# Side-chain substitutions in a minibinder against a *Ruminococcus albus* macro domain

The starting design was an 83-residue minibinder whose second and third helices lay against a largely helical face of a macro domain-containing protein from *Ruminococcus albus*. All structures were computed, and the binding outcomes were predicted from them rather than measured.

Target sequence: MKNMIILKGDLLETPFEIIAHQVNCQGKMASGVAKQIRKKFPWAYSDYMSALEQHGADFMFGKSQIINQNGHTIFNIFGQYNYGYDGKQYTSYEDLESGFVEAINNYRKNIDIDISTQITVTIPYKIGCDRGGGDWSIVKAILESIEKLFNVVFVAYKLEQ

Starting binder: MTFEEFMEKKVKEFYEELKGLNIEEAKKYKSEFLEEFVKEFLEYEKENPDDPDPEDIFDKQVFIALKIYRIRIEELKRKEKKQ

Modelled complex:
């Protein structure tokens, strides 16, 4: 069985089209990868805030958004309801999985391809496991299951420092 | 003028500009406004590293602008149905 690809480098400088990250349902992109995505891709932040204003946290939890602009595609994966800086677990494994599957399926529909066409999705290394408080062994297993079932290659970027 | 007053002024200008726009113009303006609003916030942070926490002020004003936008779009859609 193939292991997930892990690269050293800056996720936001990836040559791959698709960048996915986990977001909360409280309208905060104030730290970590989310803050950098807001800076580089303000349209992804705009759509994130719009969805929460229009639909609310309960509706968005477990869902996703796909934002395509200027040759970049951002997946906002609503895998956590709340947020915090206290080390508690905010990541919901079921909702992270649901959000990724939704995003992958909708991306394929958007560009008129089916499961026979492999897609590459880049992610931050240990997505959902820092501020989200998830267990990387569990998240990694979920994502590797998605690779197999949905013909996806995840490429996780780990910062050298 | 304080950072909060500046942000509030920008959102009031957004509200006033929306009054003269149709649905397609409003969608374009909303996108341009929010992109510029993010840039203005980030420039403020860079220039004012000692300000303790402007993030909550910024996010609050973004939600207000988006609520103004959604209410206006709904109003415009109702006017189109009456025609």
């Amino acid at each position: 069985m193939k292991n997930m690809i892990i690269l050293k480098g800056d996720l936001l400088e990836t040559p791959f089209e698709i960048i996915a990250h986990q977001v909360n349902c409280q309208g905060k992109m104030a730290s970590g990868v989310a803050k950098q995505i807001r800076k580089k891709f303000p349209w992804a932040y705009s759509d994130y805030m719009s969805a929460l204003e229009q639909h609310g946290a309960d509706f968005m939890f477990g869902k996703s958004q796909i934002i395509n602009q200027n040759g970049h595609t951002i997946f906002n994966i609503f895998g956590q309801y709340n947020y915090g800086y206290d080390g508690k677990q905010y990541t919901s494994y079921e909702d992270l999985e649901s959000g990724f599957v939704e995003a992958i399926n909708n991306y394929r529909k958007n560009i008129d391809i089916d499961i026979s066409t492999q897609i590459t999705v880049t992610i931050p290394y240990k997505i959902g496991c820092d501020r989200g408080g998830g267990d990387w062994s569990i998240v990694k297993a979920i994502l590797e299951s998605i690779e197999k079932l949905f013909n996806v290659v995840f490429v996780a970027y780990k910062l050298e420092q | 003028m304080t950072f909060e007053e500046f942000m509030e002024k920008k959102v009031k200008e957004f509200y006033e500009e929306l009054k003269g726009l149709n649905i397609e113009e409003a969608k374009k303006y909303k996108s341009e406004f929010l992109e510029e609003f993010v840039k203005e916030f980030l420039e403020y942070e860079k220039e004012n590293p000692d300000d303790p926490d402007p993030e909550d002020i910024f996010d609050k004003q973004v939600f207000i602008a988006l609520k103004i936008y959604r209410i206006r779009i709904e109003e415009l859609k109702r006017k189109e149905k009456k025609q």

The binder's Leu34, Val38, Phe58, Val62, Phe63 and Leu66 covered the target's Tyr45, Ser46 and Met49. At one end, acidic binder residues paired with target Lys28, Lys35 and Arg38; at the other, binder Arg70 paired with target Glu53. Each variant was made from, and compared with, the best design so far, called the template. All substitutions were in the binder.

## 1. Positions 15 and 31

The first variant had lysine in place of Tyr15 in helix 1 and valine in place of Ser31 in helix 2. Neither original residue touched the target steadily. By the model, it was more likely to bind, and it became the template. Lys15 made no steady contact, but Val31 met target Trp43, which also gained a hydrogen bond from binder Glu35. A nonpolar side chain plausibly suited the indole ring, though its effect was not isolated.

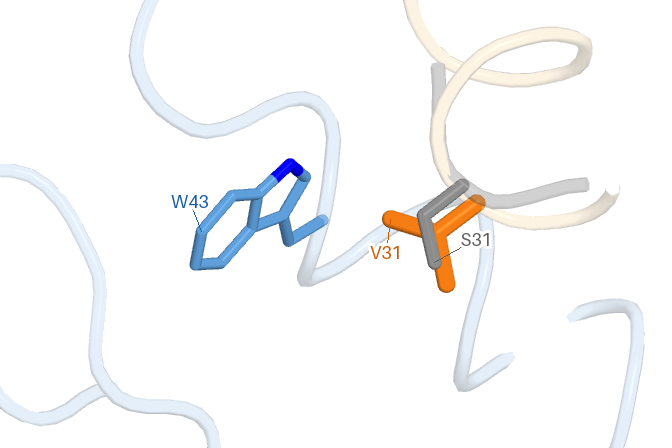
Valine in place of Ser31 beside target Trp43, with the old side chain gray, the new one orange and the target blue. Throughout, dashed lines are the polar contacts of just the one model drawn; the text goes by what most predictions agree on, which may be fewer bonds.

## 2. Positions 62 and 66

In helix 3, methionine in place of Val62 accompanied alanine in place of Leu66. The valine had touched target Tyr45 and Met49, and the leucine Met49, Ser50 and Glu53. The model judged binding less likely, so the template stayed. Met62 touched only target Tyr45, Ala66 lay against Ser46 and Ser50, and binder Val38 left Tyr45. Withdrawing both side chains from target Met49 may have been costly.

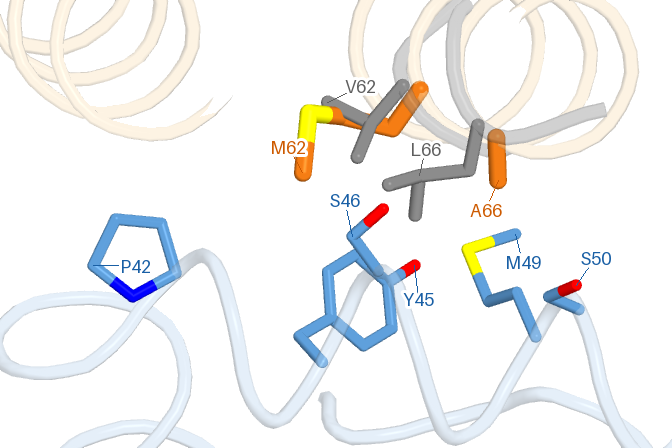
Met62 and Ala66 near target Tyr45, Ser46, Met49 and Ser50, with the earlier binder superimposed.

## 3. Positions 58, 66 and 82

This variant carried leucine in place of Phe58, alanine in place of Leu66 and asparagine in place of Lys82, all in helix 3. Phe58 had rested on target Tyr45 and Leu66 on Met49, Ser50 and Glu53, while Lys82 had no steady partner. It was predicted to be more likely to bind, and all three substitutions were carried forward. Leu58 reached target Arg38 as well as Tyr45, Ala66 kept Ser50 and Glu53, and Asn82 remained free. Binder Lys30 gained a salt bridge to target Asp47, although binder Glu45 lost its own to Lys35. Smaller side chains may have let the helices settle better.

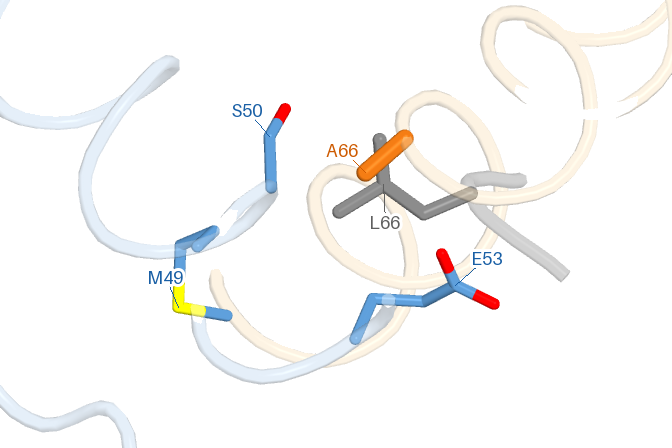
Alanine in place of Leu66 beside target Met49, Ser50 and Glu53.

## 4. Positions 30 and 66

Leucine in place of Lys30 was combined with tyrosine in place of Ala66. The lysine, in helix 2, had bonded to target Asp47 and Ser50; the alanine had adjoined Ser50 and Glu53. Predicted binding became far less likely. The binder adopted a different pose, with Leu30 on target Ile138 and Tyr66 among Tyr93, Glu94, Glu97 and Ile142. Lost polar bonds or added bulk could have disfavored the original site.

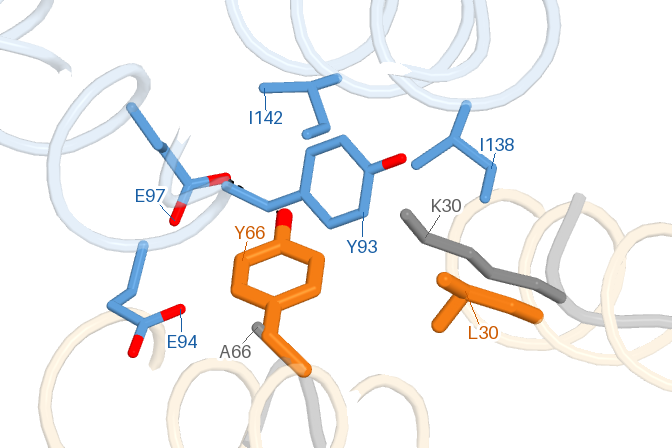
Leu30 and Tyr66 with target Tyr93, Glu94, Glu97, Ile138 and Ile142, with the earlier binder superimposed.

## 5. Positions 8, 34 and 73

Next came glutamine in place of Glu8, alanine in place of Leu34 and methionine in place of Ile73. Only Leu34, in helix 2, had a steady partner, target Ser46. The model rated the variant far less likely to bind and could not place it reliably. The trimmed contact and changes outside the interface could not be told apart.

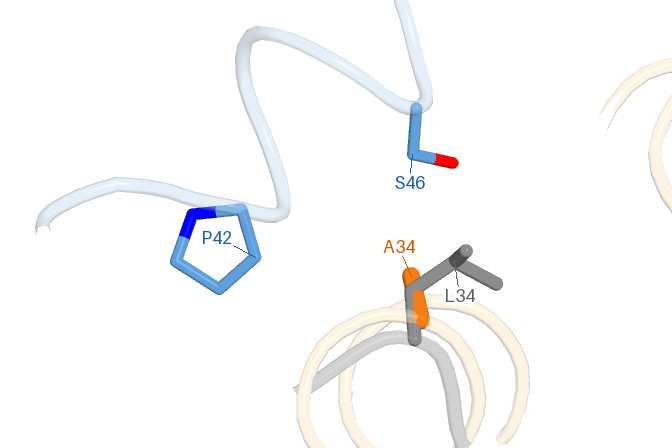
Alanine in place of Leu34 near target Pro42 and Ser46, overlaid on the template's pose.

## 6. Positions 17, 31 and 62

The substitutions were lysine in place of Glu17, isoleucine in place of Val31 and phenylalanine in place of Val62. Glu17 had no steady contact, Val31 by then touched target Gln69, and Val62 touched Tyr45 and Met49. Binding was far less likely in the model, with no dependable pose. A rigid ring at position 62 may have crowded the interface.

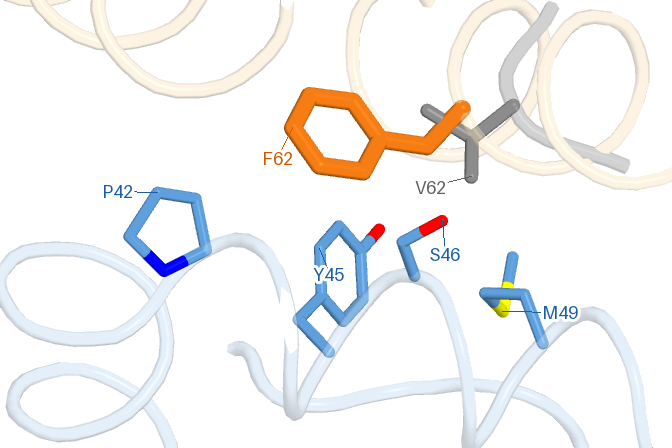
Phenylalanine in place of Val62 near target Pro42, Tyr45, Ser46 and Met49.

## 7. Positions 34 and 62

Alanine in place of Leu34, which touched target Ser46, was paired with methionine in place of Val62, which touched Tyr45 and Met49. This pair left the binder far less likely to bind, by the model. Its position was uncertain, leaving no contacts to explain the result.

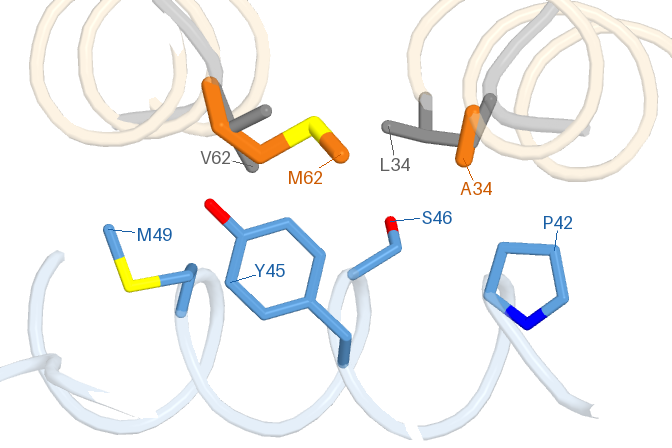
Ala34 and Met62 near target Pro42, Tyr45, Ser46 and Met49, overlaid on the template's pose.

## 8. Positions 31 and 70

Here tyrosine stood in place of Val31 and isoleucine in place of Arg70. The valine had touched target Gln69; the arginine, in helix 3, had paired with Glu53 and leaned on Gln54. The predicted likelihood of binding fell sharply, and no trustworthy complex emerged. Isoleucine cannot form a salt bridge, and tyrosine may have been too large.

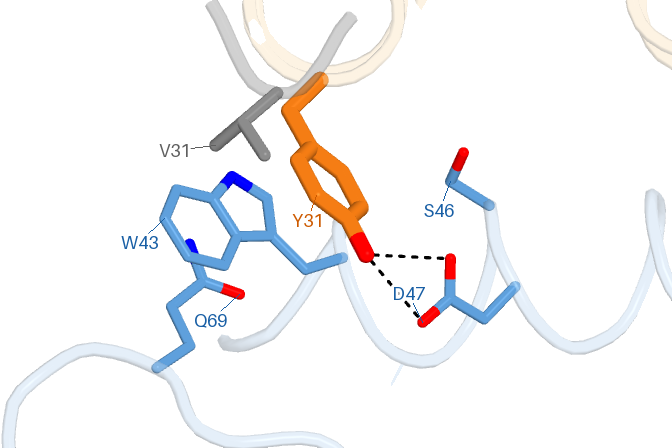
Tyrosine in place of Val31 near target Trp43, Ser46, Asp47 and Gln69.

## 9. Positions 55, 58 and 63

Helix 3 received alanine in place of Glu55, aspartate in place of Leu58 and tyrosine in place of Phe63. Glu55 had touched target Ala30 and paired with Arg38, Leu58 had covered Arg38 and Tyr45, and Phe63 had covered Met49 and Glu53. The model found binding far less likely and settled on no clear arrangement. Removing a salt bridge while making the core more polar probably contributed.

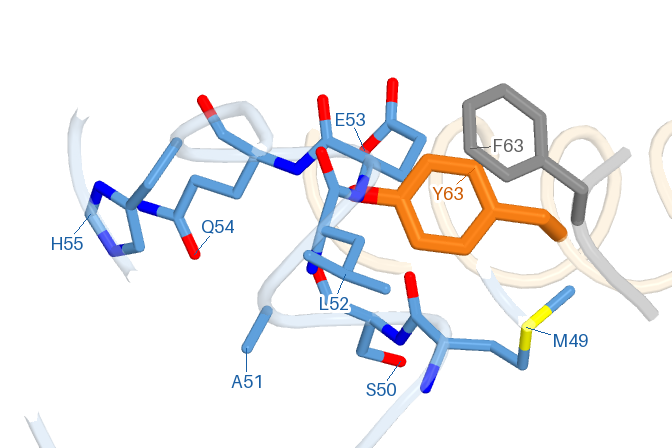
Tyrosine in place of Phe63 near target Met49, Leu52 and Glu53, overlaid on the template's pose.

## 10. Positions 30 and 34

Helix 2 was given leucine in place of Lys30 and glutamine in place of Leu34, residues that had engaged target Asp47 and Ser50, and Ser46, respectively. The variant was far less likely to bind, by the model, and lacked a reliable pose. As in variant 4, leucine could not have supplied the lysine's polar bonds.

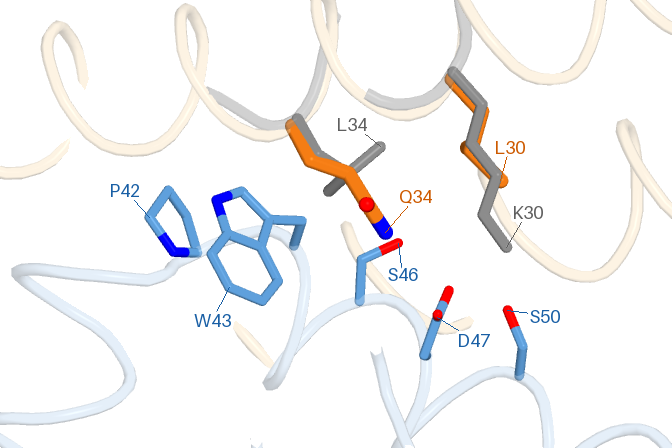
Leu30 and Gln34 near target Ser46, Asp47 and Ser50, overlaid on the template's pose.

## 11. Positions 30, 34 and 42

The same helix took aspartate in place of Lys30, tyrosine in place of Leu34 and glutamate in place of Leu42. The originals had met target Asp47 and Ser50, Ser46, and Lys39, respectively. Binding was predicted to be far less likely, and the placement was unresolved. Asp30 would have faced a like charge at target Asp47, and Tyr34 may have lacked room.

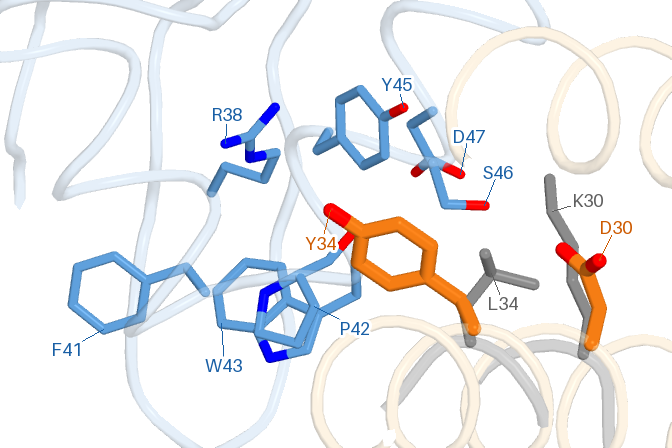
Asp30 and Tyr34 near target Pro42, Trp43, Ser46 and Asp47, overlaid on the template's pose.

## 12. Positions 30 and 59

Serine in place of Lys30, the partner of target Asp47 and Ser50, came with valine in place of Asp59, which had bonded from helix 3 to target Lys28 and Tyr45. The model made binding far less likely, without a dependable complex. Both substitutions removed a charge that had complemented the target, a plausible cause.

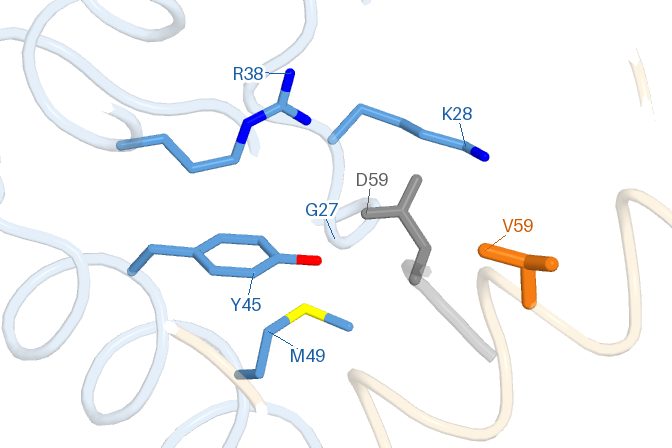
Valine in place of Asp59 near target Lys28, Arg38, Tyr45 and Met49, overlaid on the template's pose.

## 13. Positions 62 and 63

This variant had proline in place of Val62 and valine in place of Phe63. Both originals had touched target Met49, Val62 also reaching Tyr45 and Phe63 reaching Glu53. It emerged from the model far less likely to bind, with no settled position. Proline probably distorted helix 3, while valine offered less surface than the ring.

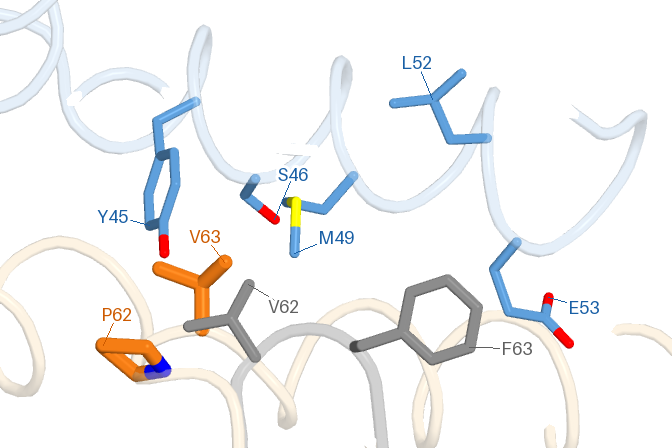
Pro62 and Val63 near target Tyr45, Met49 and Glu53, overlaid on the template's pose.

## 14. Positions 34, 42 and 62

Alanine in place of Leu34 and methionine in place of Val62 were joined by asparagine in place of Leu42. Leu34 had touched target Ser46, Val62 Tyr45 and Met49, and Leu42 Lys39. By the model, this variant was far more likely to bind, and it became the template. Ala34 met target Pro42, while Met62 spanned Tyr45, Ser46 and Met49, perhaps using room the leucine had vacated. Binder Val38 reached target Arg38, and binder Glu45 and Glu55 both paired with target Lys35.

Only Asn42 distinguished this design from variant 7, so it was decisive in this combination. It merely grazed target Lys39, however, and its own contacts did not explain the gain.

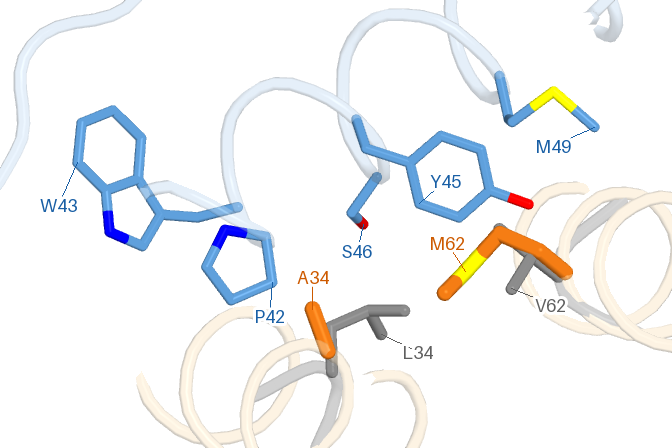
Ala34 and Met62 with target Pro42, Trp43, Tyr45, Ser46 and Met49.

## 15. Positions 34 and 66

Valine in place of Ala34, which touched target Pro42, was tested with proline in place of Ala66, which touched Ser50 and Glu53. The modelled likelihood of binding dropped steeply. Val34 added target Ser46, but Pro66 kept only Ser50. Binder Lys30 lost its hydrogen bond to Ser50, and binder Val31 and Val38 left target Trp43 and Arg38. Added bulk or a bent helix may have shifted the fit.

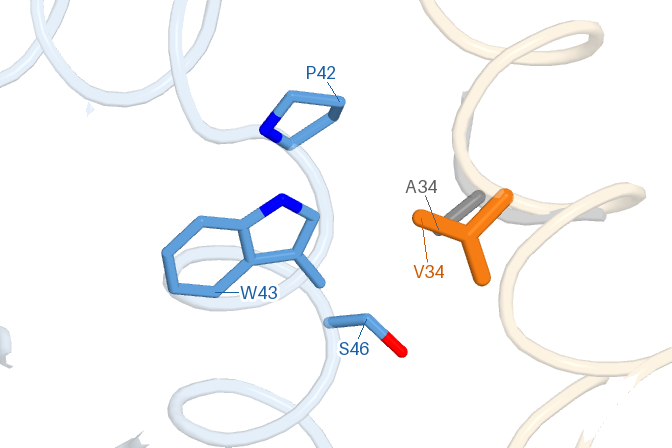
Valine in place of Ala34 beside target Pro42, Trp43 and Ser46.

## 16. Positions 66 and 70

Glycine in place of Ala66 accompanied proline in place of Arg70. The alanine had adjoined target Ser50 and Glu53, and the arginine had paired with Glu53 and touched Gln54. The model considered binding far less likely and gave no reliable pose. Both replacements tend to destabilize helices, and proline could not keep the salt bridge.

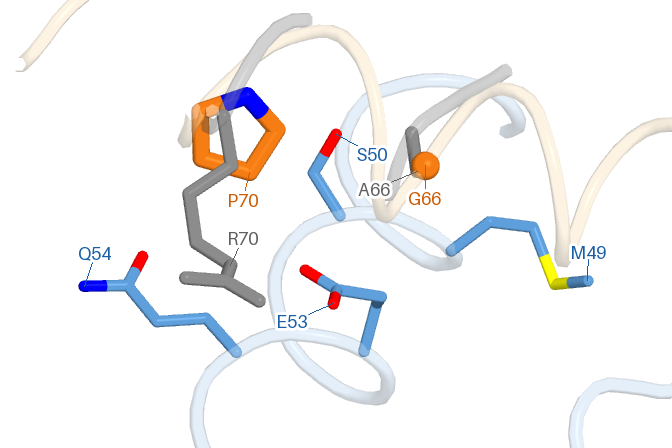
Gly66 and Pro70 near target Ser50, Glu53 and Gln54, overlaid on the template's pose.

## The best design and what the target favored

Variant 14 was the best overall, with a confidently modelled interface and a far greater predicted likelihood of binding than the start. It carried Lys15, Val31, Ala34, Asn42, Leu58, Met62, Ala66 and Asn82.

Final binder: MTFEEFMEKKVKEFKEELKGLNIEEAKKYKVEFAEEFVKEFNEYEKENPDDPDPEDILDKQMFIAAKIYRIRIEELKRKEKNQ

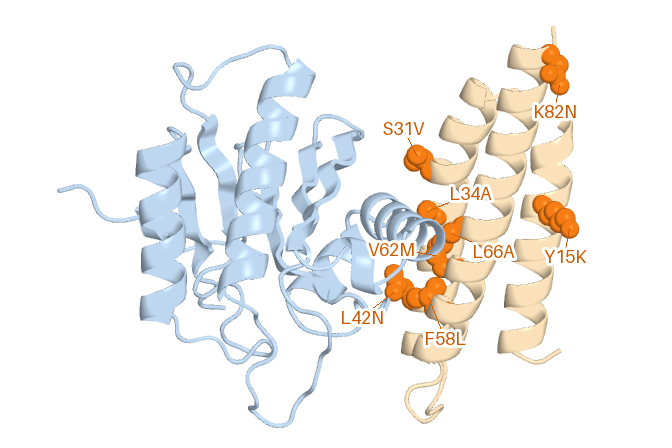
The final complex, with the target pale blue, the binder pale orange and side chains differing from the start as orange spheres.

Because substitutions came in groups, most preferences remained inferences. The predictions favored a nonpolar core, with binder Val38, Leu58, Met62 and Phe63 covering target Tyr45 and Met49. Small side chains suited its margins: Val31 by target Trp43, Ala34 by Pro42 and Ala66 by Ser50. The combination of Ala34 and Met62 was favored with asparagine at binder position 42, but not with leucine.

Around this core, the predictions favored complementary charges: binder Glu45, Glu55, Asp56 and Asp59 facing target Lys28, Lys35 and Arg38, with binder Lys30 facing Asp47 and Arg70 facing Glu53. They disfavored variants that removed such charges, placed aromatic rings at positions 31, 34, 62 or 66, made the core more polar, or introduced proline or glycine into helix 3.